User: Which surface of the HPr family phosphocarrier protein from Paenibacillus does this nanobody cover? These are the sequences I'm starting from.
Target: MRVHEFAVKEQLSREQLVHISTEASRFSSTITITYSIGESEHRIDVKSLLGMMLMIVVPGSTIRMTAAGEDDLEALEYLIPMLEGSGQYLTTD
Starting binder: QVQLVESGGGLVQPGRSLRLSCAASGYISDYLLLAWYRQAPGKQRELVASIFLDGFIYYADSVKGRFTISRDNGKNTVYLQMNSLKPEDTAVYYCNVEDPDYWGQGTQVTVSS

Advisor: In the model it covers a patch where greasy and charged residues sit side by side. The target's helices supply V18, L49, L50 and M53 for the greasy part and R14 and E15 for the charged part, with S48 on a loop at the edge. Both chains are numbered sequentially. The binder's CDR1 places L32 on L50 and L33 on L49. In CDR2, F52 and F56 cover R14 and M53, D54 forms a salt bridge with R14, and Y58 lies on E15 and V18. In CDR3, E98 hydrogen-bonds to S48 and to the backbone of L49 and L50. Two framework residues sit near E15: K64 pairs with it, while D61 brings a like charge close. All of this, binding effects included, is estimated from modelled structures and hasn't been tested in the lab.

User: Then the starting binder is my first parent sequence, and a step replaces it only if predicted binding improves. How would binding shift if it took on I28->L, L32->P and E98->G?

Advisor: It would probably weaken, by a clear margin. I28 has no steady target contact, but L32 covers the target's L50 and E98 holds S48 and the neighboring backbone. The model can't place the new side chains reliably. One likely factor is that G98 has no side chain to make those hydrogen bonds. The parent sequence stays.

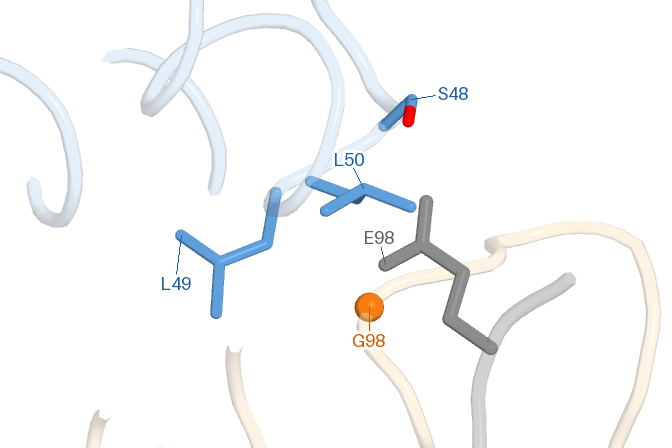
Close-up of E98->G near the target's S48, L49 and L50, with the old side chain gray, the new one orange and target residues blue. Here and below, any dashes link polar atoms that lie close in one sampled model; a bond that most other predictions lack is treated as absent in the text.

User: Do L32->M, F52->W and D54->W help or hurt?

Advisor: They hurt, and the predicted loss is large. In CDR2, F52 covers the target's R14 and M53 while D54 pairs with R14. No trustworthy placement emerges for the replacements. W54 is bulky and uncharged, so the salt bridge to R14 presumably goes. The parent sequence is unchanged.

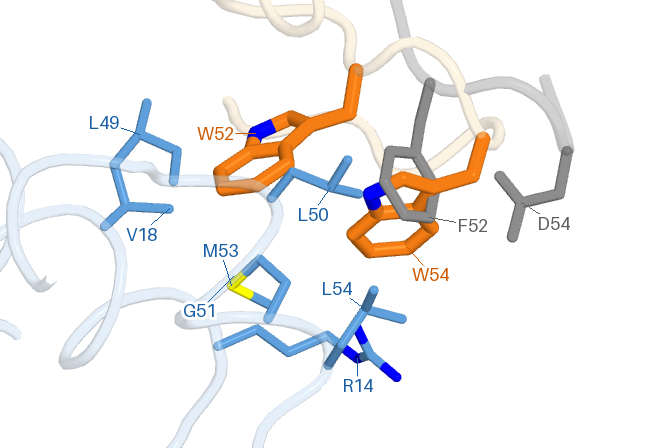
Close-up of F52->W and D54->W, with target residues including R14, V18, L50 and M53.

User: I'm planning to introduce L33->M, F56->Y and E98->D. What happens to binding?

Advisor: Predicted binding drops sharply. These are mild swaps: M33 is still greasy, Y56 still has a ring and D98 is still acidic. The parent's side chains cover L49 (L33), cover R14 and M53 (F56), and hydrogen-bond around S48 (E98). The new ones have no dependable placement, so the contacts don't explain the size of the loss. The parent sequence stands.

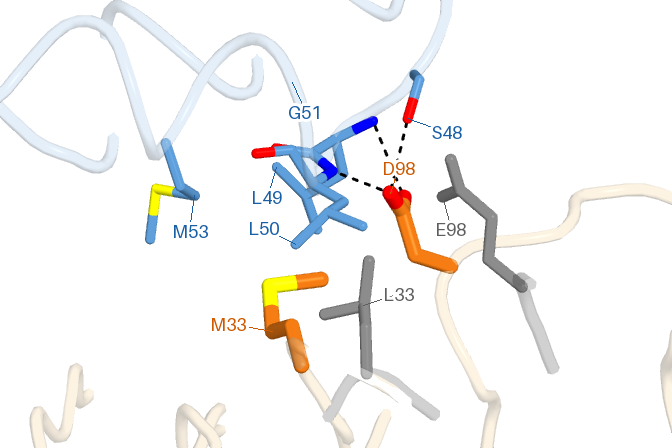
Close-up of L33->M and E98->D, with the target's S48, L49, L50, G51 and M53.

User: Is the L33->M, F52->L, D99->H variant a stronger binder?

Advisor: No, it's predicted to be a weaker one, by a clear margin. L33 covers the target's L49, F52 covers R14 and M53, and D99 in CDR3 only grazes L50. The variant's own contacts can't be read with confidence. L52 is smaller than F52 and lacks its ring, which may leave R14 and M53 less well covered. The parent sequence is kept.

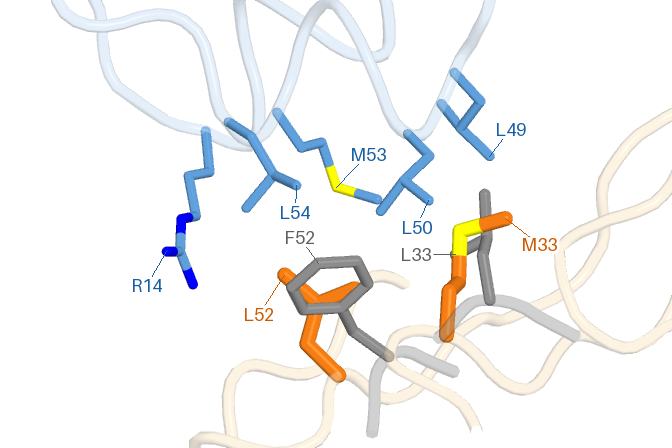
Close-up of L33->M and F52->L, with the target's R14, L49, L50, M53 and L54.

User: Imagine a version that differs from the parent sequence only by F56->L, Y58->F and E98->S. How would its affinity compare?

Advisor: Much lower than the reference, by prediction. F56 lies on the target's R14 and M53, Y58 on E15 and V18, and E98 hydrogen-bonds at S48 and the backbone beside it. The variant's pose is too uncertain to show what replaces these contacts. S98 is shorter and uncharged, so it may not reach E98's partners. The parent sequence holds.

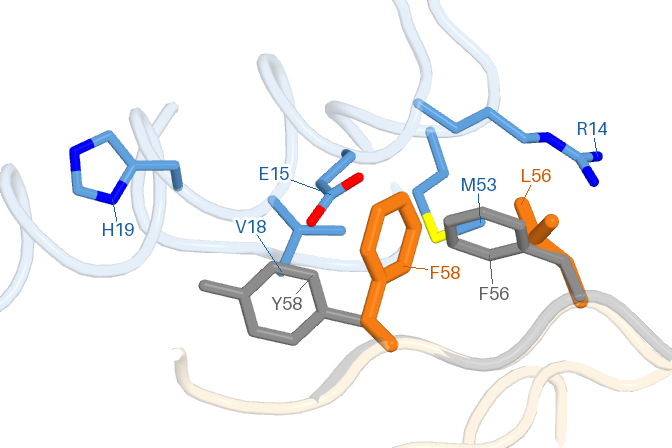
Close-up of F56->L and Y58->F, laid onto the earlier pose, with the target's R14, E15, V18, H19 and M53.

User: How would binding shift with L32->Y, F56->L and E98->R?

Advisor: It would probably weaken a great deal. The substitutions replace the side chain on the target's L50 (L32), the ring on R14 and M53 (F56) and the acid bonded to S48 (E98). None of the newcomers is placed reliably. R98 reverses the charge at a position that hydrogen-bonds as an acid, a likely source of trouble. The parent sequence remains.

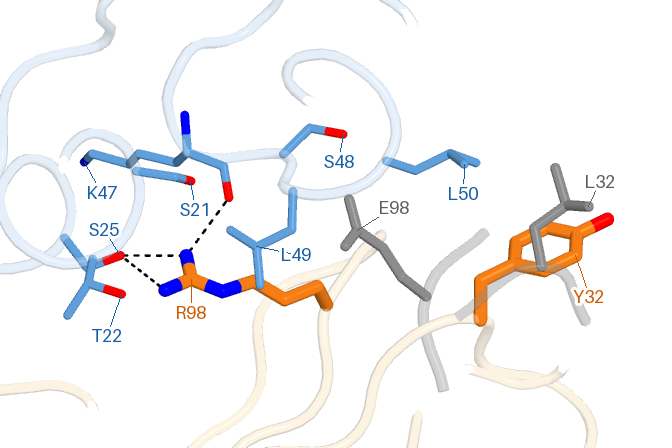
Close-up of L32->Y and E98->R, with target residues including T22, S25, S48, L49 and L50.

User: Do L32->F, Y58->A and P100->K help or hurt?

Advisor: They help, and the predicted gain is large. F32 now covers both L50 and M53 of the target, where L32 covered only L50. A58 merely grazes V18, giving up Y58's contacts with E15 and V18, and position 100 has no steady contact before or after. The whole pose shifts: framework L47 gains T22 and a backbone hydrogen bond to S25, and F52 gains V18, while F56 leaves M53 and E98 loses S48. The larger, aromatic F32 may contribute, but the three substitutions aren't separated. All three carry forward in the new parent sequence.

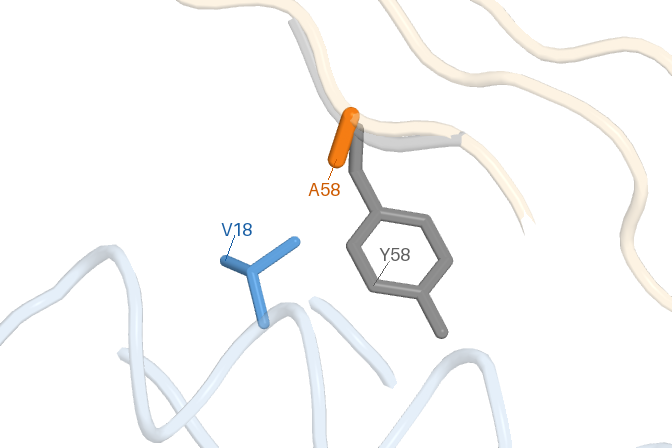
Close-up of Y58->A near the target's V18, with the old binder laid onto the new pose.

User: On that new parent, I'm planning to introduce L33->D, F56->V and E98->I. What happens to binding?

Advisor: Predicted binding decreases clearly. L33 now covers the target's L49 and L50, but D33 has no steady contact. F56 covers R14, E15 and V18, while V56 just brushes E15. I98 does gain packing on L49 and L50, where E98 only grazed L50, yet the sum is still worse. A charged D33 probably suits those leucines poorly. The parent sequence stays as it was.

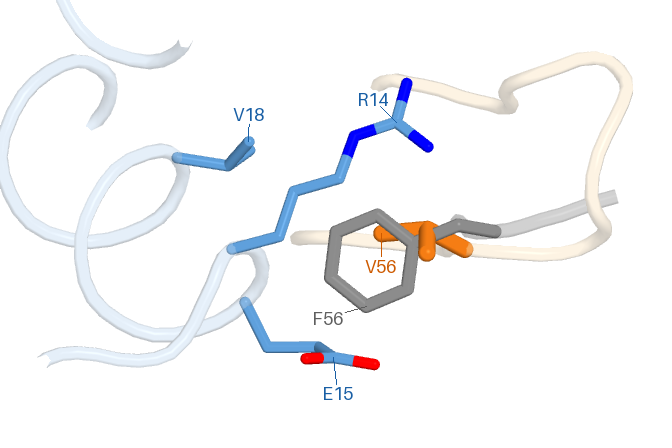
Close-up of F56->V, with the target's R14, E15 and V18.

User: Is the S50->F, F56->R, D99->W variant a stronger binder?

Advisor: No, it's predicted to be far weaker. In this parent, D99 hydrogen-bonds to the target's S48 and to the backbone of L49 and L50. F56 covers R14, E15 and V18, and S50 in CDR2 touches V18 and L49 lightly. The replacements can't be placed with confidence. R56 would bring a positive charge toward R14, which is likely unfavorable. The parent sequence is retained.

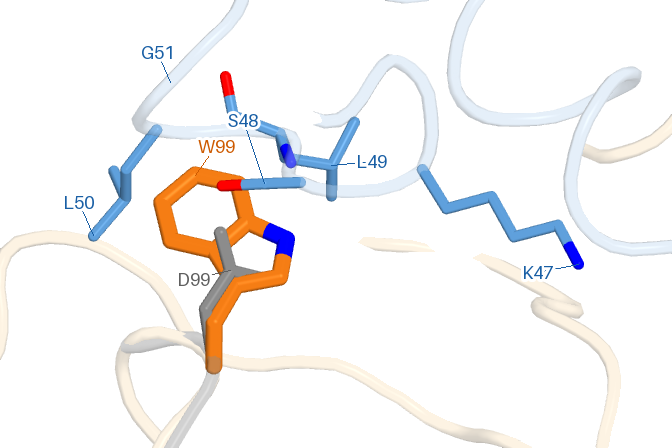
Close-up of D99->W, laid onto the earlier pose, with the target's K47, S48, L49, L50 and G51.

User: Imagine a version that differs from the parent sequence only by S50->D, D54->E and Y59->T. How would its affinity compare?

Advisor: Far lower than the reference, as modelled. D54 holds the salt bridge to the target's R14, S50 lightly touches V18 and L49, and Y59 grazes T22 and E23. The new contacts are unresolved. E54 keeps the negative charge, so charge alone doesn't account for the loss. D50, though, puts a new charge beside greasy V18 and L49, a plausible problem. The parent sequence is unaltered.

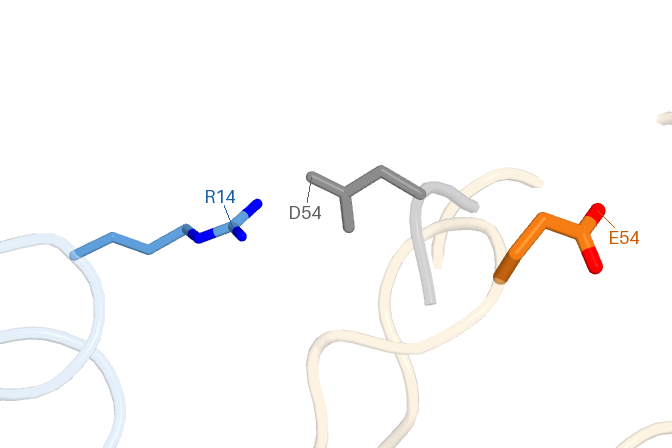
Close-up of D54->E beside the target's R14, laid onto the earlier pose.

User: How would binding shift with S50->A, F56->G and E98->Q?

Advisor: It would probably weaken severely. S50 and E98 make only light contacts here, with V18 and L49 and with L50 of the target. F56 does more, covering R14, E15 and V18. The variant yields no dependable pose, but G56 has no side chain to cover those three residues, which likely matters. The parent sequence carries on.

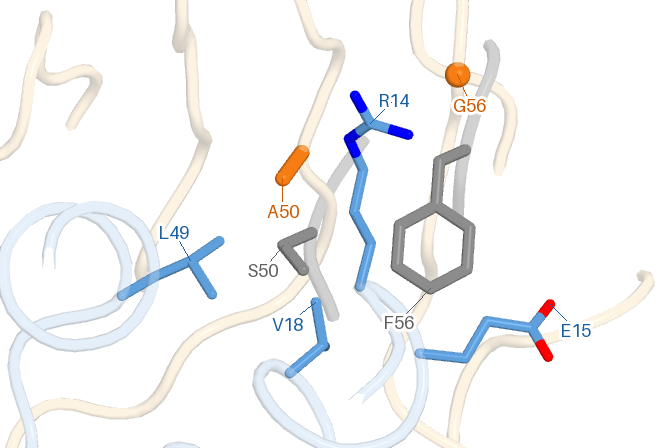
Close-up of S50->A and F56->G, with the target's R14, E15, V18 and L49.

User: Do F32->L, E98->S and D99->G help or hurt?

Advisor: They hurt, with a large predicted loss. F32 covers the target's L50 and M53, E98 grazes L50, and D99 bonds to S48 and the backbone of L49 and L50. What the variant touches is unclear. G99 has no side chain to make D99's hydrogen bonds, a probable part of the cost. The parent sequence is still the one to beat.

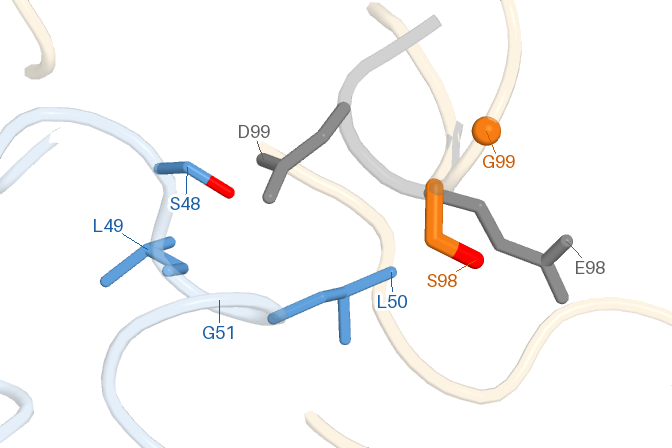
Close-up of E98->S and D99->G, laid onto the earlier pose, with the target's S48, L49, L50 and G51.

User: I'm planning to introduce L33->V, Y59->F and E98->D. What happens to binding?

Advisor: Predicted binding increases, by a clear margin. D98 now packs against the target's L50, which E98 only grazed. V33 keeps L50 but gives up L49, and F59 adds a light touch on H19 to those on T22 and E23. The firmer contact from D98 may help, though the three substitutions can't be credited separately. All three join the parent sequence, alongside F32, A58 and K100.

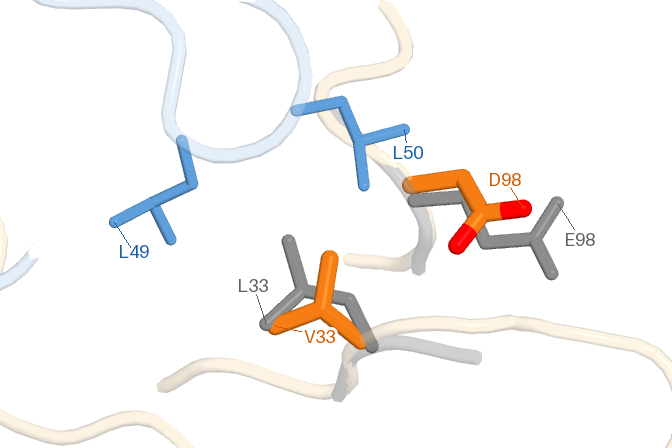
Close-up of L33->V and E98->D, with the target's L49 and L50.

User: Is the F32->L, F59->Y, K100->P variant a stronger binder than this new parent?

Advisor: No, it's predicted to be much weaker. L32 actually packs on the target's L50, which F32 now only grazes, and Y59 keeps F59's light touches. Position 100 has no steady contact either way. The visible damage is elsewhere: D99 loses its hydrogen bonds to S48 and the L49 backbone, and Q44's new packing on F27 doesn't compensate. That loss probably outweighs the local gain at L32. The parent sequence stays.

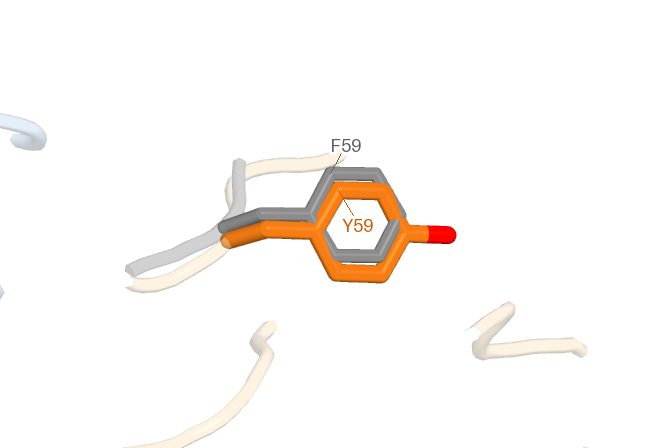
Close-up of F59->Y, where no target residue is close enough to be drawn.

User: Imagine a version that differs from the parent sequence only by F32->W, F56->K and A58->S. How would its affinity compare?

Advisor: Much lower than the reference, on these predictions. F32 and A58 make only light contacts, with the target's L50 and V18, whereas F56 covers R14, E15 and V18. The model settles on no clear placement. K56 would swap a ring for a positive charge near R14, a likely penalty. The parent sequence is not replaced.

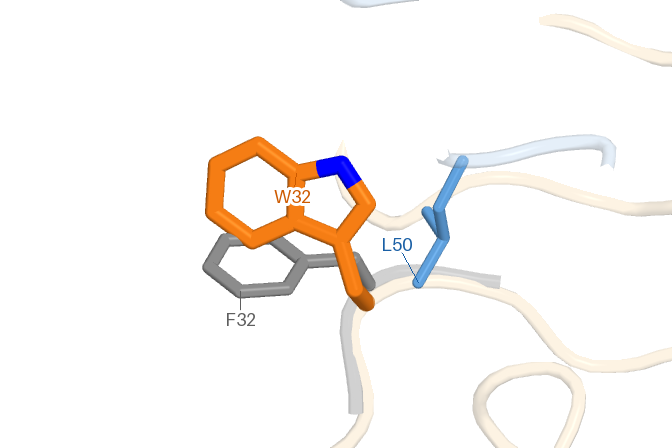
Close-up of F32->W near the target's L50, laid onto the earlier pose.

User: How would binding shift with I57->A, A58->L and D98->G?

Advisor: It would probably weaken by a wide margin. I57 has no steady target contact and A58 only grazes V18, but D98 packs on L50. The new arrangement can't be modelled confidently. G98 lacks the side chain that makes the L50 contact, which may be part of the reason. The parent sequence is maintained.

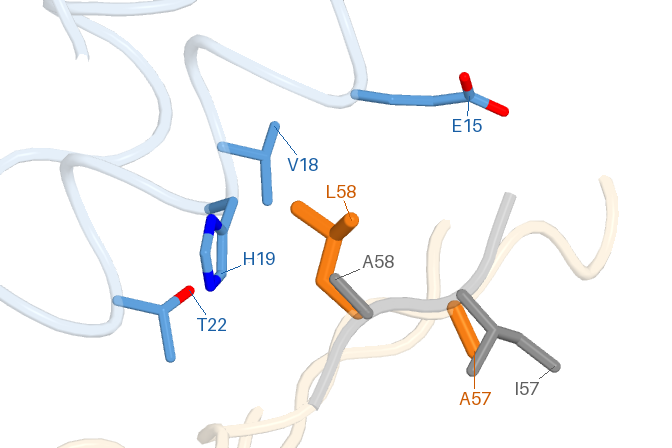
Close-up of I57->A and A58->L, laid onto the earlier pose, with the target's E15, V18, H19 and T22.

User: Do F32->L, F59->Y and D98->E help or hurt?

Advisor: They hurt, to a clear but not extreme degree in the prediction. L32 packs on the target's L50, Y59 drops the light touch on H19, and E98 packs on L49 rather than L50. D99 also loses its packing on L49. These shifts are mixed, and they don't clearly explain the result. The parent sequence keeps F32, F59 and D98.

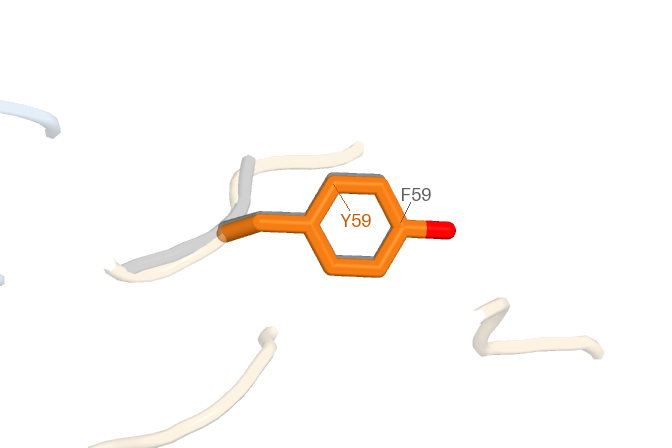
Close-up of F59->Y, again with no target residue close enough to be drawn.

User: I'm planning to introduce S50->P, F52->L and F59->H. What happens to binding?

Advisor: Predicted binding falls heavily. P50 gains packing on the target's L49, and H59 keeps the light touches on H19, T22 and E23. L52 holds M53 but trades V18 for R14. Meanwhile F56 no longer packs on R14, and framework D61 no longer packs on H19. The smaller, ringless L52 may support the neighboring contacts less well. The parent sequence is untouched.

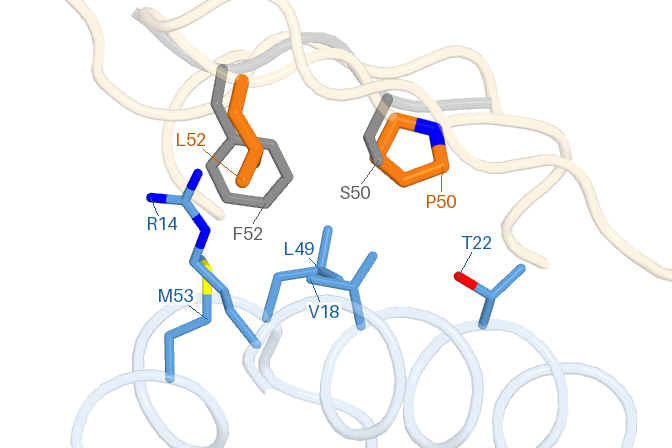
Close-up of S50->P and F52->L, with the target's R14, V18, T22, L49 and M53.

User: Is the F52->A, D54->G, F56->V variant a stronger binder?

Advisor: No, it's predicted to be a far weaker one. F52 covers the target's V18 and M53, D54 pairs with R14, and F56 covers R14, E15 and V18. No reliable pose shows what remains. The variant removes two rings and a negative charge from CDR2, so a broad loss of contact is the likely reason. The parent sequence stays in place.

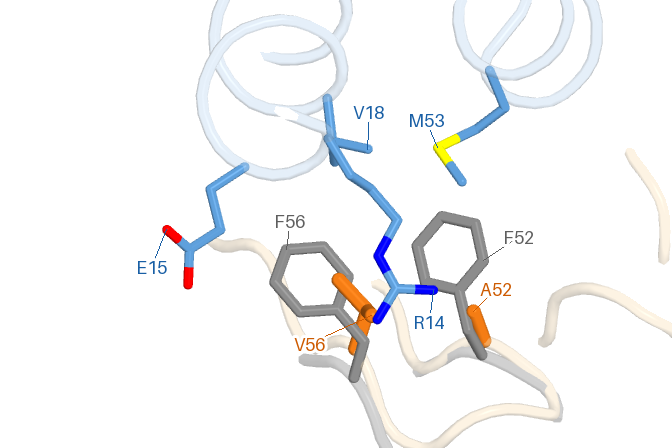
Close-up of F52->A and F56->V, laid onto the earlier pose, with the target's R14, E15, V18 and M53.

User: Which design comes out best, then?

Advisor: The current parent sequence does, with F32, V33, A58, F59, D98 and K100. It's predicted to bind far better than the starting binder, and its modelled interface is moderately confident.
Best design: QVQLVESGGGLVQPGRSLRLSCAASGYISDYFVLAWYRQAPGKQRELVASIFLDGFIAFADSVKGRFTISRDNGKNTVYLQMNSLKPEDTAVYYCNVDDKDYWGQGTQVTVSS

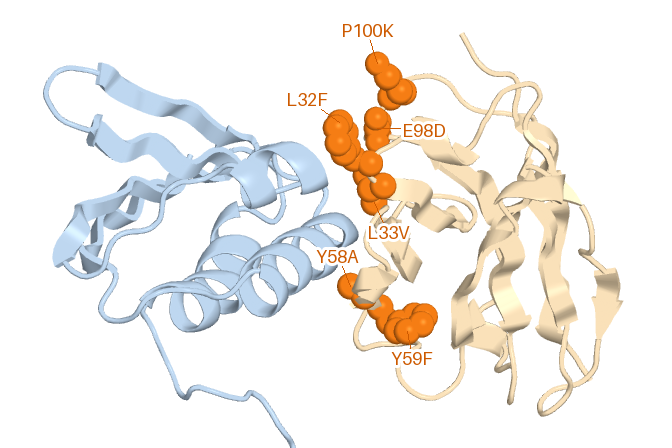
The whole final complex, with the target pale blue, the binder pale orange and the side chains that differ from the start shown as orange spheres.

User: So what does this target want from a binder?

Advisor: The predictions favor a CDR2 with aromatic rings at 52 and 56 and an acid at 54. F52 covers the target's V18 and M53, F56 covers R14, E15 and V18, and D54 pairs with R14. Every replacement tried at these positions came in a losing set, including the mild F56->Y and D54->E. Positive charge at 56, facing R14, looks especially unwise.

In CDR3, keep D99, whose side chain bonds to S48 and the backbone of L49 and L50. An acid also looks best at 98, but D98 lost in the starting binder and won in the later parent, so its value seems to depend on context.

In CDR1, position 33 favors a modest greasy side chain such as V33 facing L50, and the charged D33 fared poorly. F32 arrived with the largest gain, though its final contact is light. Small S50 and A58 also look worth keeping. The framework helps too, with L47 on T22 and L49, and D61 on H19 and E23.

Because substitutions always came in threes, no single one is proven responsible. Testing them one at a time would be the natural way to find out.